# Reshaping a nanobody against a YlxP-like protein

The target was a YlxP-like protein from Marinococcus, possibly a single domain of it. The site combined a helical face (Gln69, Ile72, His73, Glu76, Ser77), a strand (Glu82 through Val86, and Tyr88) and the loop residues Tyr12, Tyr78 and Thr79. All structures and binding effects described here were computed, and none has been tested experimentally.

Target sequence: MIGVVHVECMLYEASHLKQKRAVLQSVKTKLKQRNLSVAETDYQELWQRAALSIVNVHNEKAGAEKELQRAIHMIESYTEWEITSVHYEWL

Starting nanobody: QVQLVESGGGLVRTGGSLRLSCAASGSTSGRLIFKWYRQAPGLQREWIATISSTGRARYASSVEGRFTGSRENEETVYLYLNNLEPEDTAVYYCEVLSLYTGKTYWGQGTQVTVSS

Predicted structure:
């Protein structure tokens, strides 16, 4: 089972692309430490928005769901942004 | 399943105030984002506020400074409508996004009528 979650975030106080990229780098590092694949999928040139896609492989859908939910919880823990949309896919 | 109940609408004179509420119930495991919309007769539905899963609120420019969103708890939010004008007359809708399922749910709407 392959699980994907697509996440969009708003960065209310960002004034530079550099500030956004610092948050993204931290998030990507932590997700990779959990053996999750992660990519920035849109808004690369915008300060106030970010889009991430996170992928995992698990032998059961319930396990993939829990890993993706843990990823969402970790992303939510960053006060620099707020999650604005979430979309799950199963492959 | 998540069910939403909006309440607090009514008839109020210009300059008056109302408090709208949106309560989610049912299987709500996870964090919720609440959004408020309104729709006046003959117009498109308009986003007016978002209350994030952490309690931060953002507003459309048309209502900023007059409307205040707050989070009572993980399943309930309020929208305080102050200094109401006749142009604020609309059905007010609550939408919720569940962060752990990605599913969205809508309430039935609550009517706000502002008389001159």
């Amino acid at each position: 089972m392959i699980g994907v979650v697509h996440v969009e975030c708003m960065l209310y106080e960002a004034s530079h692309l550099k500030q956004k990229r610092a948050v993204l780098q931290s998030v990507k590092t932590k997700l990779k430490q959990r053996n999750l694949s992660v990519a920035e999928t849109d808004y690369q040139e915008l300060w106030q928005r970010a889009a991430l896609s996170i992928v995992n492989v698990h032998n059961e859908k319930a396990g993939a769901e829990k890993e993706l939910q843990r990823a969402i919880h970790m992303i939510e823990s960053y006060t620099e942004w707020e999650i604005t949309s979430v979309h799950y896919e199963w492959l | 399943q998540v069910q939403l109940v909006e309440s607090g609408g009514g008839l109020v004179r210009t300059g008056g105030s109302l408090r709208l509420s949106c309560a989610a119930s049912g299987s709500t495991s996870g964090r919720l984002i609440f959004k408020w919309y309104r729709q006046a007769p003959g117009l498109q539905r308009e986003w007016i506020a978002t209350i994030s899963s952490t309690g931060r609120a953002r507003y459309a420019s048309s209502v900023e400074g007059r409307f205040t969103g707050s989070r009572e708890n993980e399943e309930t939010v309020y929208l305080y409508l102050n200094n109401l004008e006749p142009e604020d007359t609309a059905v007010y809708y609550c939408e919720v996004l569940s962060l752990y399922t990605g599913k969205t749910y809508w309430g039935q709407g609550t009517q706000v009528t502002v008389s001159s």

Numbering runs sequentially along each chain rather than by an antibody scheme. Each round mutated the best nanobody so far, called the parent.

## 1. Ile33Thr, Lys35Ile and Leu97Ser

With Ile33Thr, Lys35Ile and Leu97Ser, the binder was predicted to hold the target far less firmly. In the parent, Ile33 in CDR1 lay against target Ile83, Lys35 grazed Thr84, and Leu97 in CDR3 rested on Ser85. The variant had no reliable placement. Losing nonpolar cover over the strand may have hurt, but the mutations could not be judged separately.

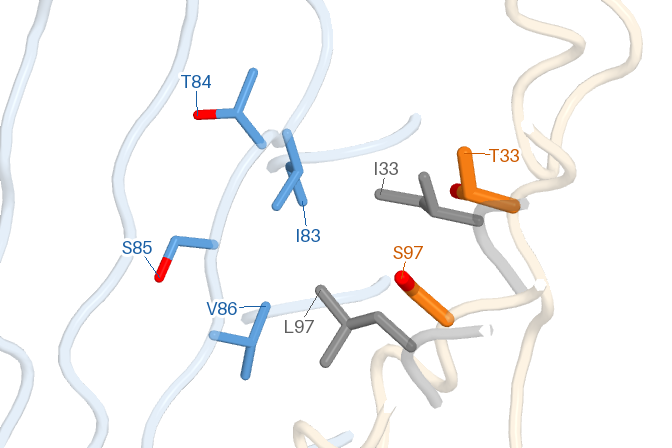
Leu97Ser and Ile33Thr beside target Ile83 through Val86, with old side chains gray, new ones orange and target residues blue. Throughout, dashed lines are the polar contacts of just the one model drawn; the text goes by what most predictions agree on, which may be fewer bonds.

## 2. Arg31Asn

In the presence of Arg31Asn, modeled binding appeared essentially unaffected. This CDR1 position traded a salt bridge with target Glu76 for a hydrogen bond and packing with His73. Binder Thr50 and Ser53 gained contacts while Ile33, Ser52 and Arg56 lost some packing. The exchanges seemed to cancel, and the parent stayed.

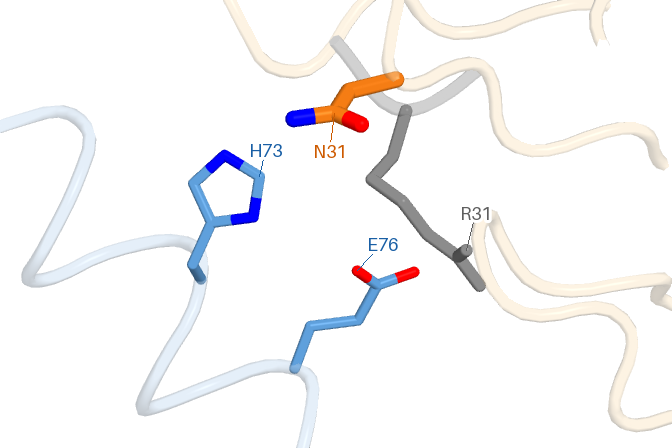
Arg31Asn near target His73 and Glu76.

## 3. Arg31Glu

Against the parent, the Arg31Glu variant won on predicted affinity. Glu31 also left target Glu76 to hydrogen-bond and pack with His73. Binder Ser53 gained a backbone hydrogen bond to Glu76 and Thr50 settled against Glu82, although Arg56 lost its salt bridge there. A carboxylate may suit histidine better than an amide does, but the contacts alone hardly distinguished the two. Glu31 was carried forward.

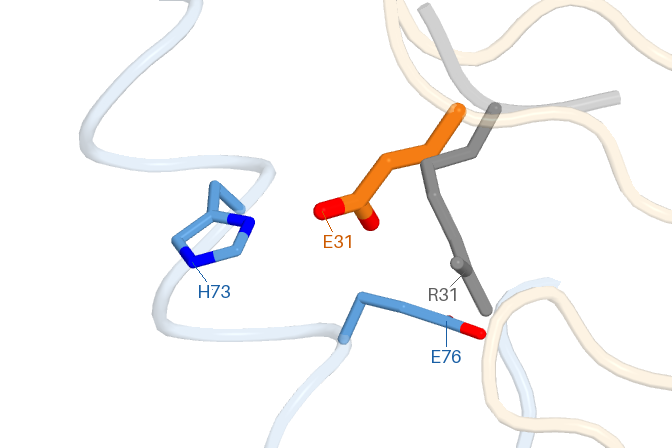
Arg31Glu near target His73 and Glu76.

## 4. Tyr100Gly

Under Tyr100Gly, computed affinity held about steady. The CDR3 tyrosine had leaned on target Gln69, whereas glycine only brushed Gln69 and Tyr88. The ring evidently contributed little, though the parent kept it.

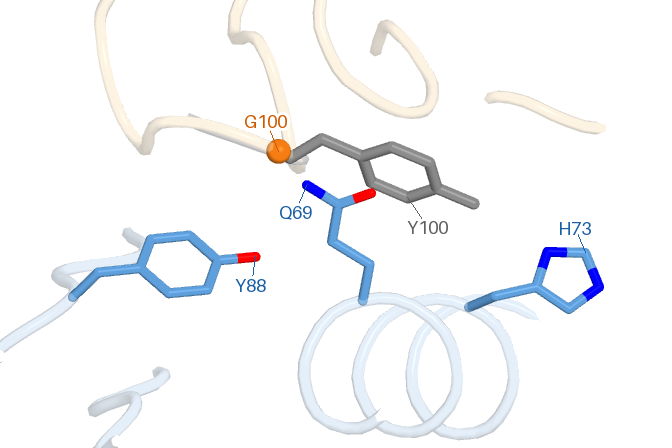
Tyr100Gly with target Gln69, His73 and Tyr88.

## 5. Ile33Leu, Tyr100Lys and Gly102Met

With Ile33Leu, Tyr100Lys and Gly102Met, the expected hold on the target was much weaker. Ile33 had met target Ile83, Tyr100 had met Gln69, and Gly102 had skimmed Val86 and Tyr88. No dependable complex emerged. Methionine might have crowded the strand, though either other mutation could have been responsible.

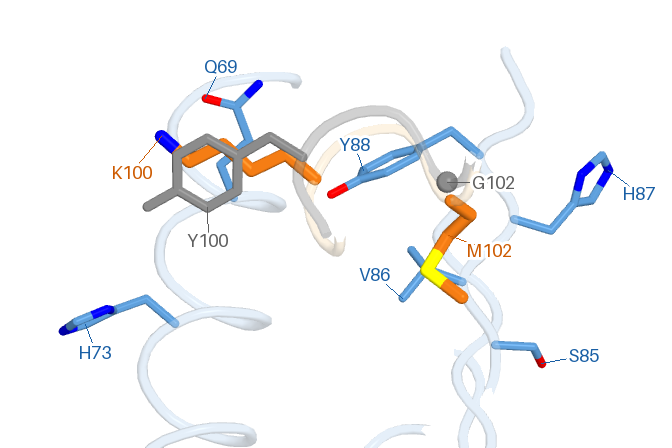
Gly102Met and Tyr100Lys, overlaid on the parent's pose, near target Gln69, His73 and Ser85 through Tyr88.

## 6. Arg58Thr

In the presence of Arg58Thr, predicted binding appeared diminished. Arg58 in CDR2 had packed against target Tyr12 and formed a salt bridge with Glu82. Threonine, short and neutral, scarcely reached either, suggesting that length and charge both mattered.

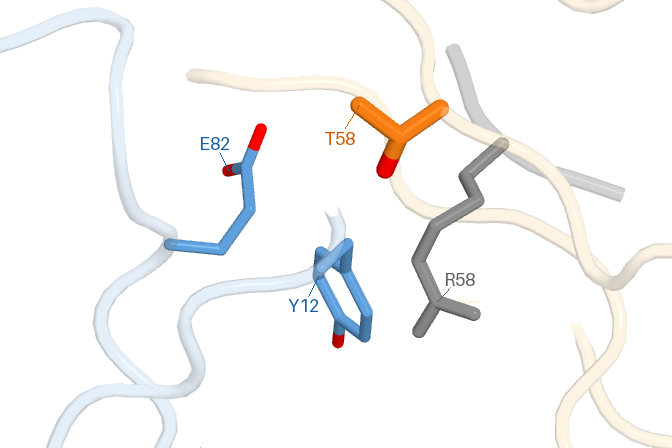
Arg58Thr beside target Tyr12 and Glu82.

## 7. Arg58Gly

The Arg58Gly variant lost heavily to the parent on computed affinity. Glycine left no side chain to meet target Tyr12 or Glu82, and the binder could not be placed with confidence. Extra backbone flexibility may have compounded the loss.

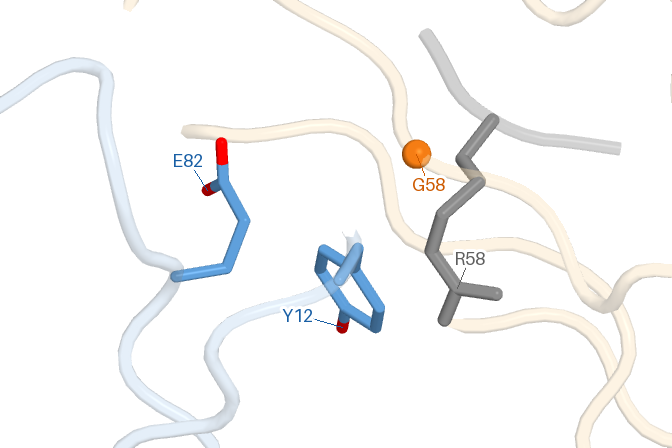
Arg58Gly beside target Tyr12 and Glu82.

## 8. Arg58Asp

Under Arg58Asp, predicted affinity fell sharply, again without a trustworthy pose. Aspartate would put a short, negative side chain where arginine had paired with target Glu82 and covered Tyr12, plausibly turning attraction into repulsion. Arg58 stayed.

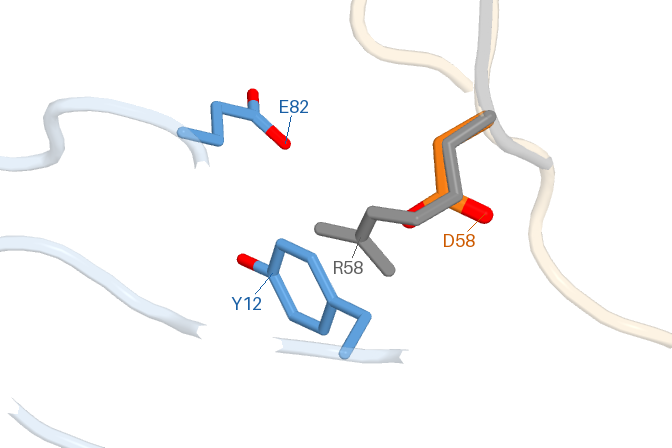
Arg58Asp, overlaid on the parent's pose, beside target Tyr12 and Glu82.

## 9. Ser53Asn and Leu97Tyr

With Ser53Asn and Leu97Tyr, the binder was expected to grip far less firmly. Ser53 in CDR2 had hydrogen-bonded to target Glu76 through both backbone and side chain, while Leu97 lay lightly over Ile83, Thr84 and Ser85. The variant's placement was uncertain, and either larger residue might have been a poor fit.

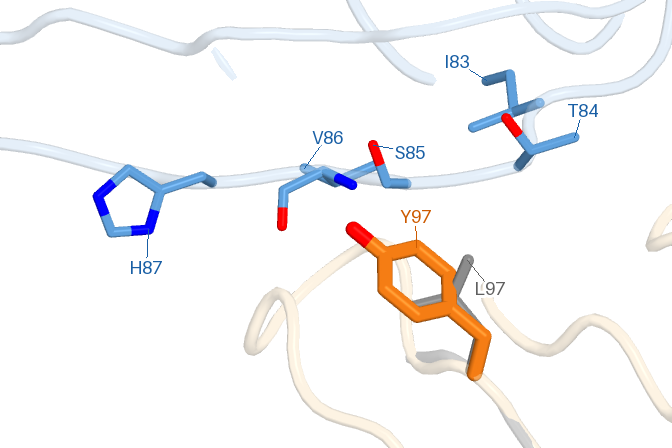
Leu97Tyr, overlaid on the parent's pose, beside target Ile83 through His87.

## 10. Glu31Lys and Gly102Val

In the presence of Glu31Lys and Gly102Val, modeled binding appeared greatly diminished. Lysine reversed the charge facing target His73, and valine added branching where glycine had passed close to Val86 and Tyr88. Without a credible pose the cause remained open, particularly since the starting design had tolerated a positive residue at 31.

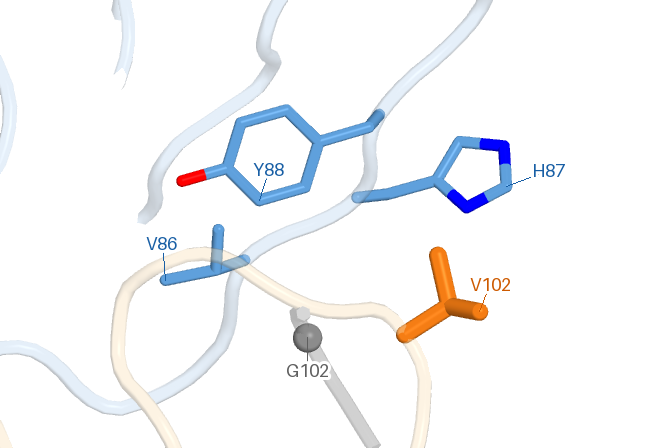
Gly102Val, overlaid on the parent's pose, beside target Val86, His87 and Tyr88.

## 11. Ile33Tyr, Arg58Trp and Leu99Ile

Against the parent, the variant with Ile33Tyr, Arg58Trp and Leu99Ile lost on predicted affinity. Packing broadened, with Tyr33 reaching target Glu76, Trp58 reaching Trp81 and Glu82, and Ile99 in CDR3 reaching Val86. However, the Glu82 salt bridge and Ser53's backbone bond to Glu76 disappeared, and the backbone bond to Tyr88 shifted from binder residue 99 to 100. The added bulk apparently did not repay the polar losses.

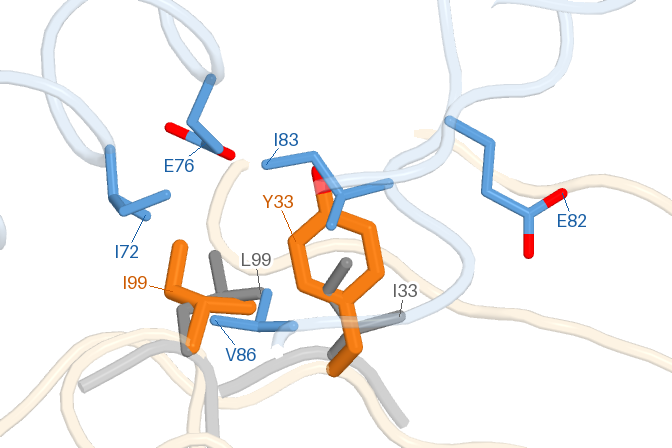
Leu99Ile and Ile33Tyr among target Ile72, Glu76, Glu82, Ile83 and Val86.

## 12. Ser52Asn and Thr54Tyr

Under Ser52Asn and Thr54Tyr, both in CDR2, computed affinity went up. Thr54 had made no lasting contact in the parent. Tyr54 lay across target His73, Glu76 and Ser77 and hydrogen-bonded to both the backbone and side chain of His73. Binder Arg56 also gained a bond to the Ser77 backbone, while Asn52, like serine, only grazed Glu76. The contacts pointed to the tyrosine, whose ring and hydroxyl suit a polar helical surface, but it was not tested alone. Both mutations were kept.

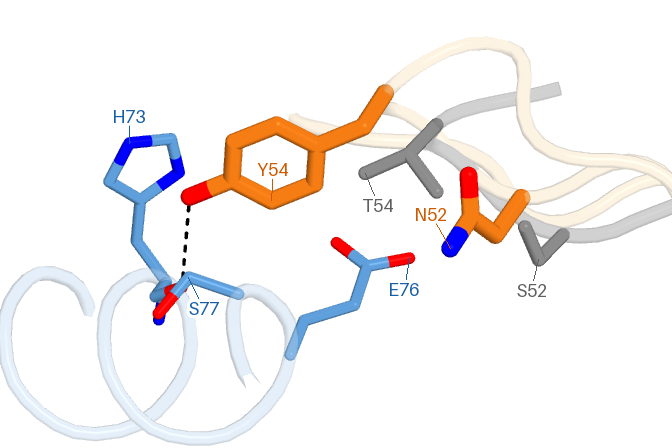
Thr54Tyr and Ser52Asn beside target His73, Glu76 and Ser77.

## 13. Glu31Asn, Ala57Val and Tyr100Gly

With Glu31Asn, Ala57Val and Tyr100Gly, the binder was predicted to hold the target more firmly. Asn31 kept the hydrogen bond to target His73, though not the packing, and removed a negative charge that had sat close to Glu76. Position 57 in CDR2 made no stable contact either way, Gly100 gave up packing on Gln69, and Leu99 came off Glu76.

Relief of repulsion was a plausible explanation. Asparagine had trailed glutamate before Asn52 and Tyr54 arrived, however, so the benefit depended on context or came from the other mutations. All three entered the parent.

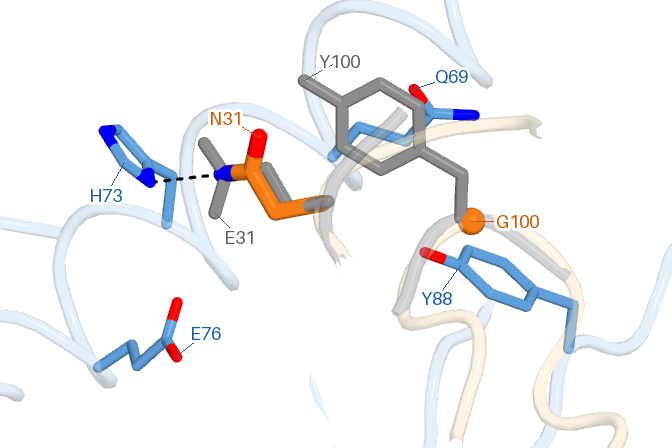
Glu31Asn and Tyr100Gly with target Gln69, His73, Glu76 and Tyr88.

## 14. Asn52Arg, Tyr54Thr and Arg56Tyr

In the presence of Asn52Arg, Tyr54Thr and Arg56Tyr, predicted binding appeared weaker. Asn52 had rested on target Glu76; arginine made a salt bridge with it and bonded to the backbones of Glu76, Tyr78 and Trp81. But Thr54 lost the tyrosine's hold on the helix, and Tyr56 lost the arginine's contacts with Ser77 and Thr79. Those losses probably outweighed any gain.

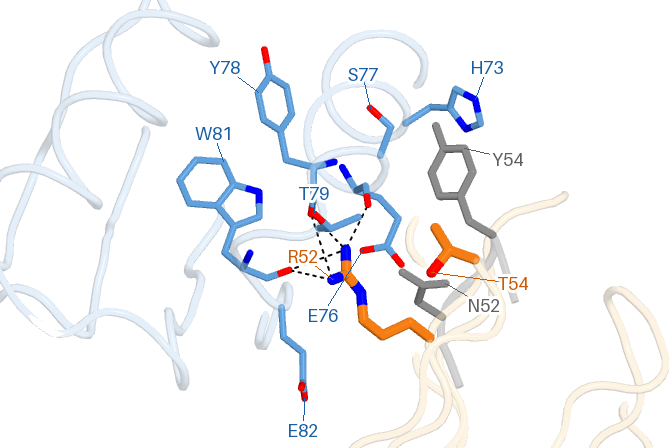
Asn52Arg and Tyr54Thr near target His73, Glu76 through Thr79, Trp81 and Glu82.

## 15. Leu97Phe and Gly100Leu

The variant with Leu97Phe and Gly100Leu fell behind the parent on modeled affinity. Phe97 pressed against target Ile83 through Val86, where leucine had made only glancing contact, and Leu100 restored packing on Gln69. These added contacts did not explain the decline.

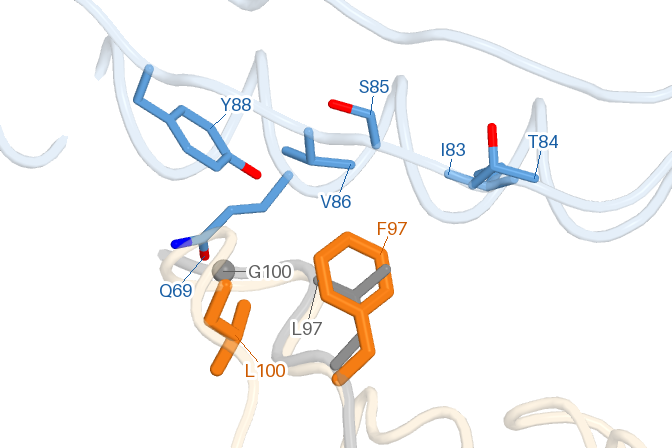
Leu97Phe and Gly100Leu with target Gln69, Ile83 through Val86, and Tyr88.

## 16. Ser53Arg

Under Ser53Arg, expected affinity dropped steeply. Arginine kept the backbone bond to target Glu76, replaced serine's side-chain bond with a salt bridge, and packed against His73 and Glu76. Meanwhile binder Tyr54 lost its hydrogen bonds to His73, and Ile33 came off Glu76. The long side chain seemed to disturb its neighbors, consistent with a position that needed to stay small.

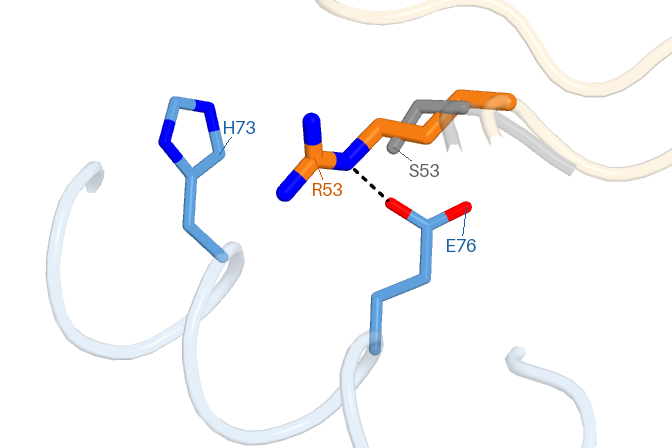
Ser53Arg beside target His73 and Glu76.

## 17. Asn52Lys

With Asn52Lys, the computed hold on the target was far weaker. Like Arg52 earlier, lysine reached the backbones of target Glu76, Tyr78 and Trp81, and nearby binder residues gained packing. Yet Tyr54 lost its bond to the His73 backbone, and Arg56 its bond to Ser77. A long cation here apparently pulled CDR2 out of a better arrangement, which may also have contributed in round 14.

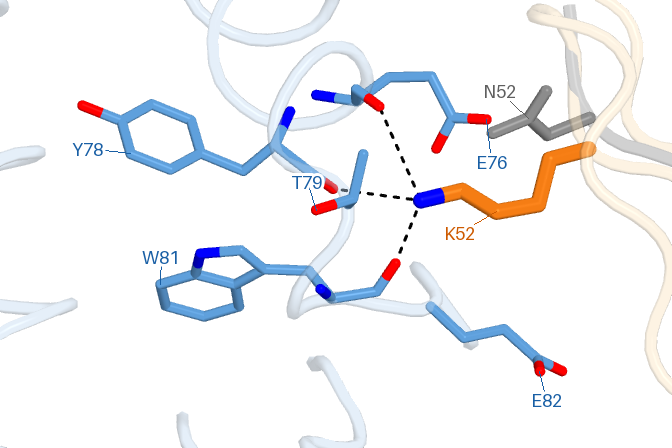
Asn52Lys near target Glu76, Tyr78, Thr79, Trp81 and Glu82.

## 18. Tyr54Ser, Arg58Thr and Gly100Arg

In the presence of Tyr54Ser, Arg58Thr and Gly100Arg, predicted binding appeared much diminished. Ser54 lost all steady contact with the target helix. Thr58 hydrogen-bonded to Glu82 but gave up Tyr12, and Arg100 engaged Gln69. Binder Trp47 moved against Tyr12, while Arg56 left Ser77 for a salt bridge with Glu82. These substitute contacts seemed insufficient to replace Tyr54 and Arg58.

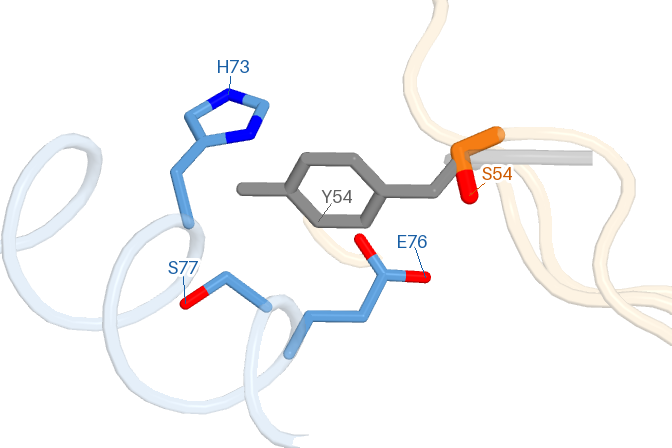
Tyr54Ser beside target His73, Glu76 and Ser77.

## What this target wants from a binder

The best design came from round 13 and carried Arg31Asn, Ser52Asn, Thr54Tyr, Ala57Val and Tyr100Gly. Its predicted binding was far better than the starting nanobody's, and its interface was modeled with confidence.

Final nanobody: QVQLVESGGGLVRTGGSLRLSCAASGSTSGNLIFKWYRQAPGLQREWIATINSYGRVRYASSVEGRFTGSRENEETVYLYLNNLEPEDTAVYYCEVLSLGTGKTYWGQGTQVTVSS

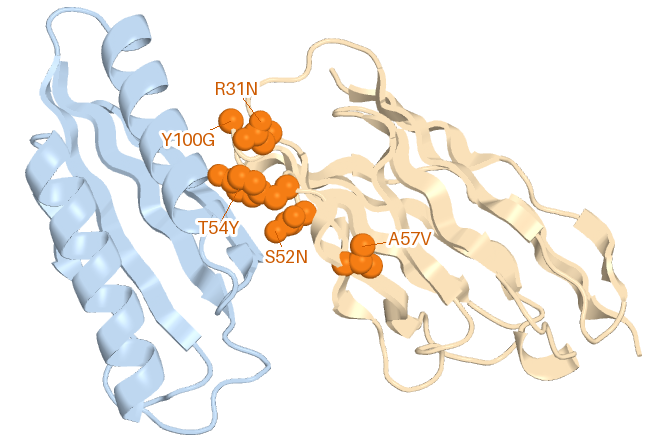
The final complex, with the target pale blue, the binder pale orange and the side chains that differ from the start as orange spheres.

The predictions favored an interface carried mainly by CDR2. On the target helix, they favored an aromatic hydrogen-bonding residue, Tyr54, across His73, Glu76 and Ser77, with compact, neutral Asn52 and Ser53 against Glu76. Arg56 reached Ser77 and Thr79, and position 31 suited a hydrogen-bonding partner for His73. Position 58 called for arginine, long enough to cover target Tyr12 and charged to pair with Glu82, where binder Thr50 also packed.

Moderate aliphatic side chains completed the interface: Ile33 against target Glu76, and Leu99 against Ile72 and Ile83, with its backbone bonded to Tyr88. Position 100 needed no side chain.

The predictions argued against shortening or acidifying Arg58, and against long cations at 52 or 53, despite the acidic Glu76 nearby. Shrinking Tyr54 or enlarging 97 or 102 also fared poorly, though only ever alongside other mutations. New contacts were a poor bargain when they cost the hydrogen bonds that held CDR2 on the helix.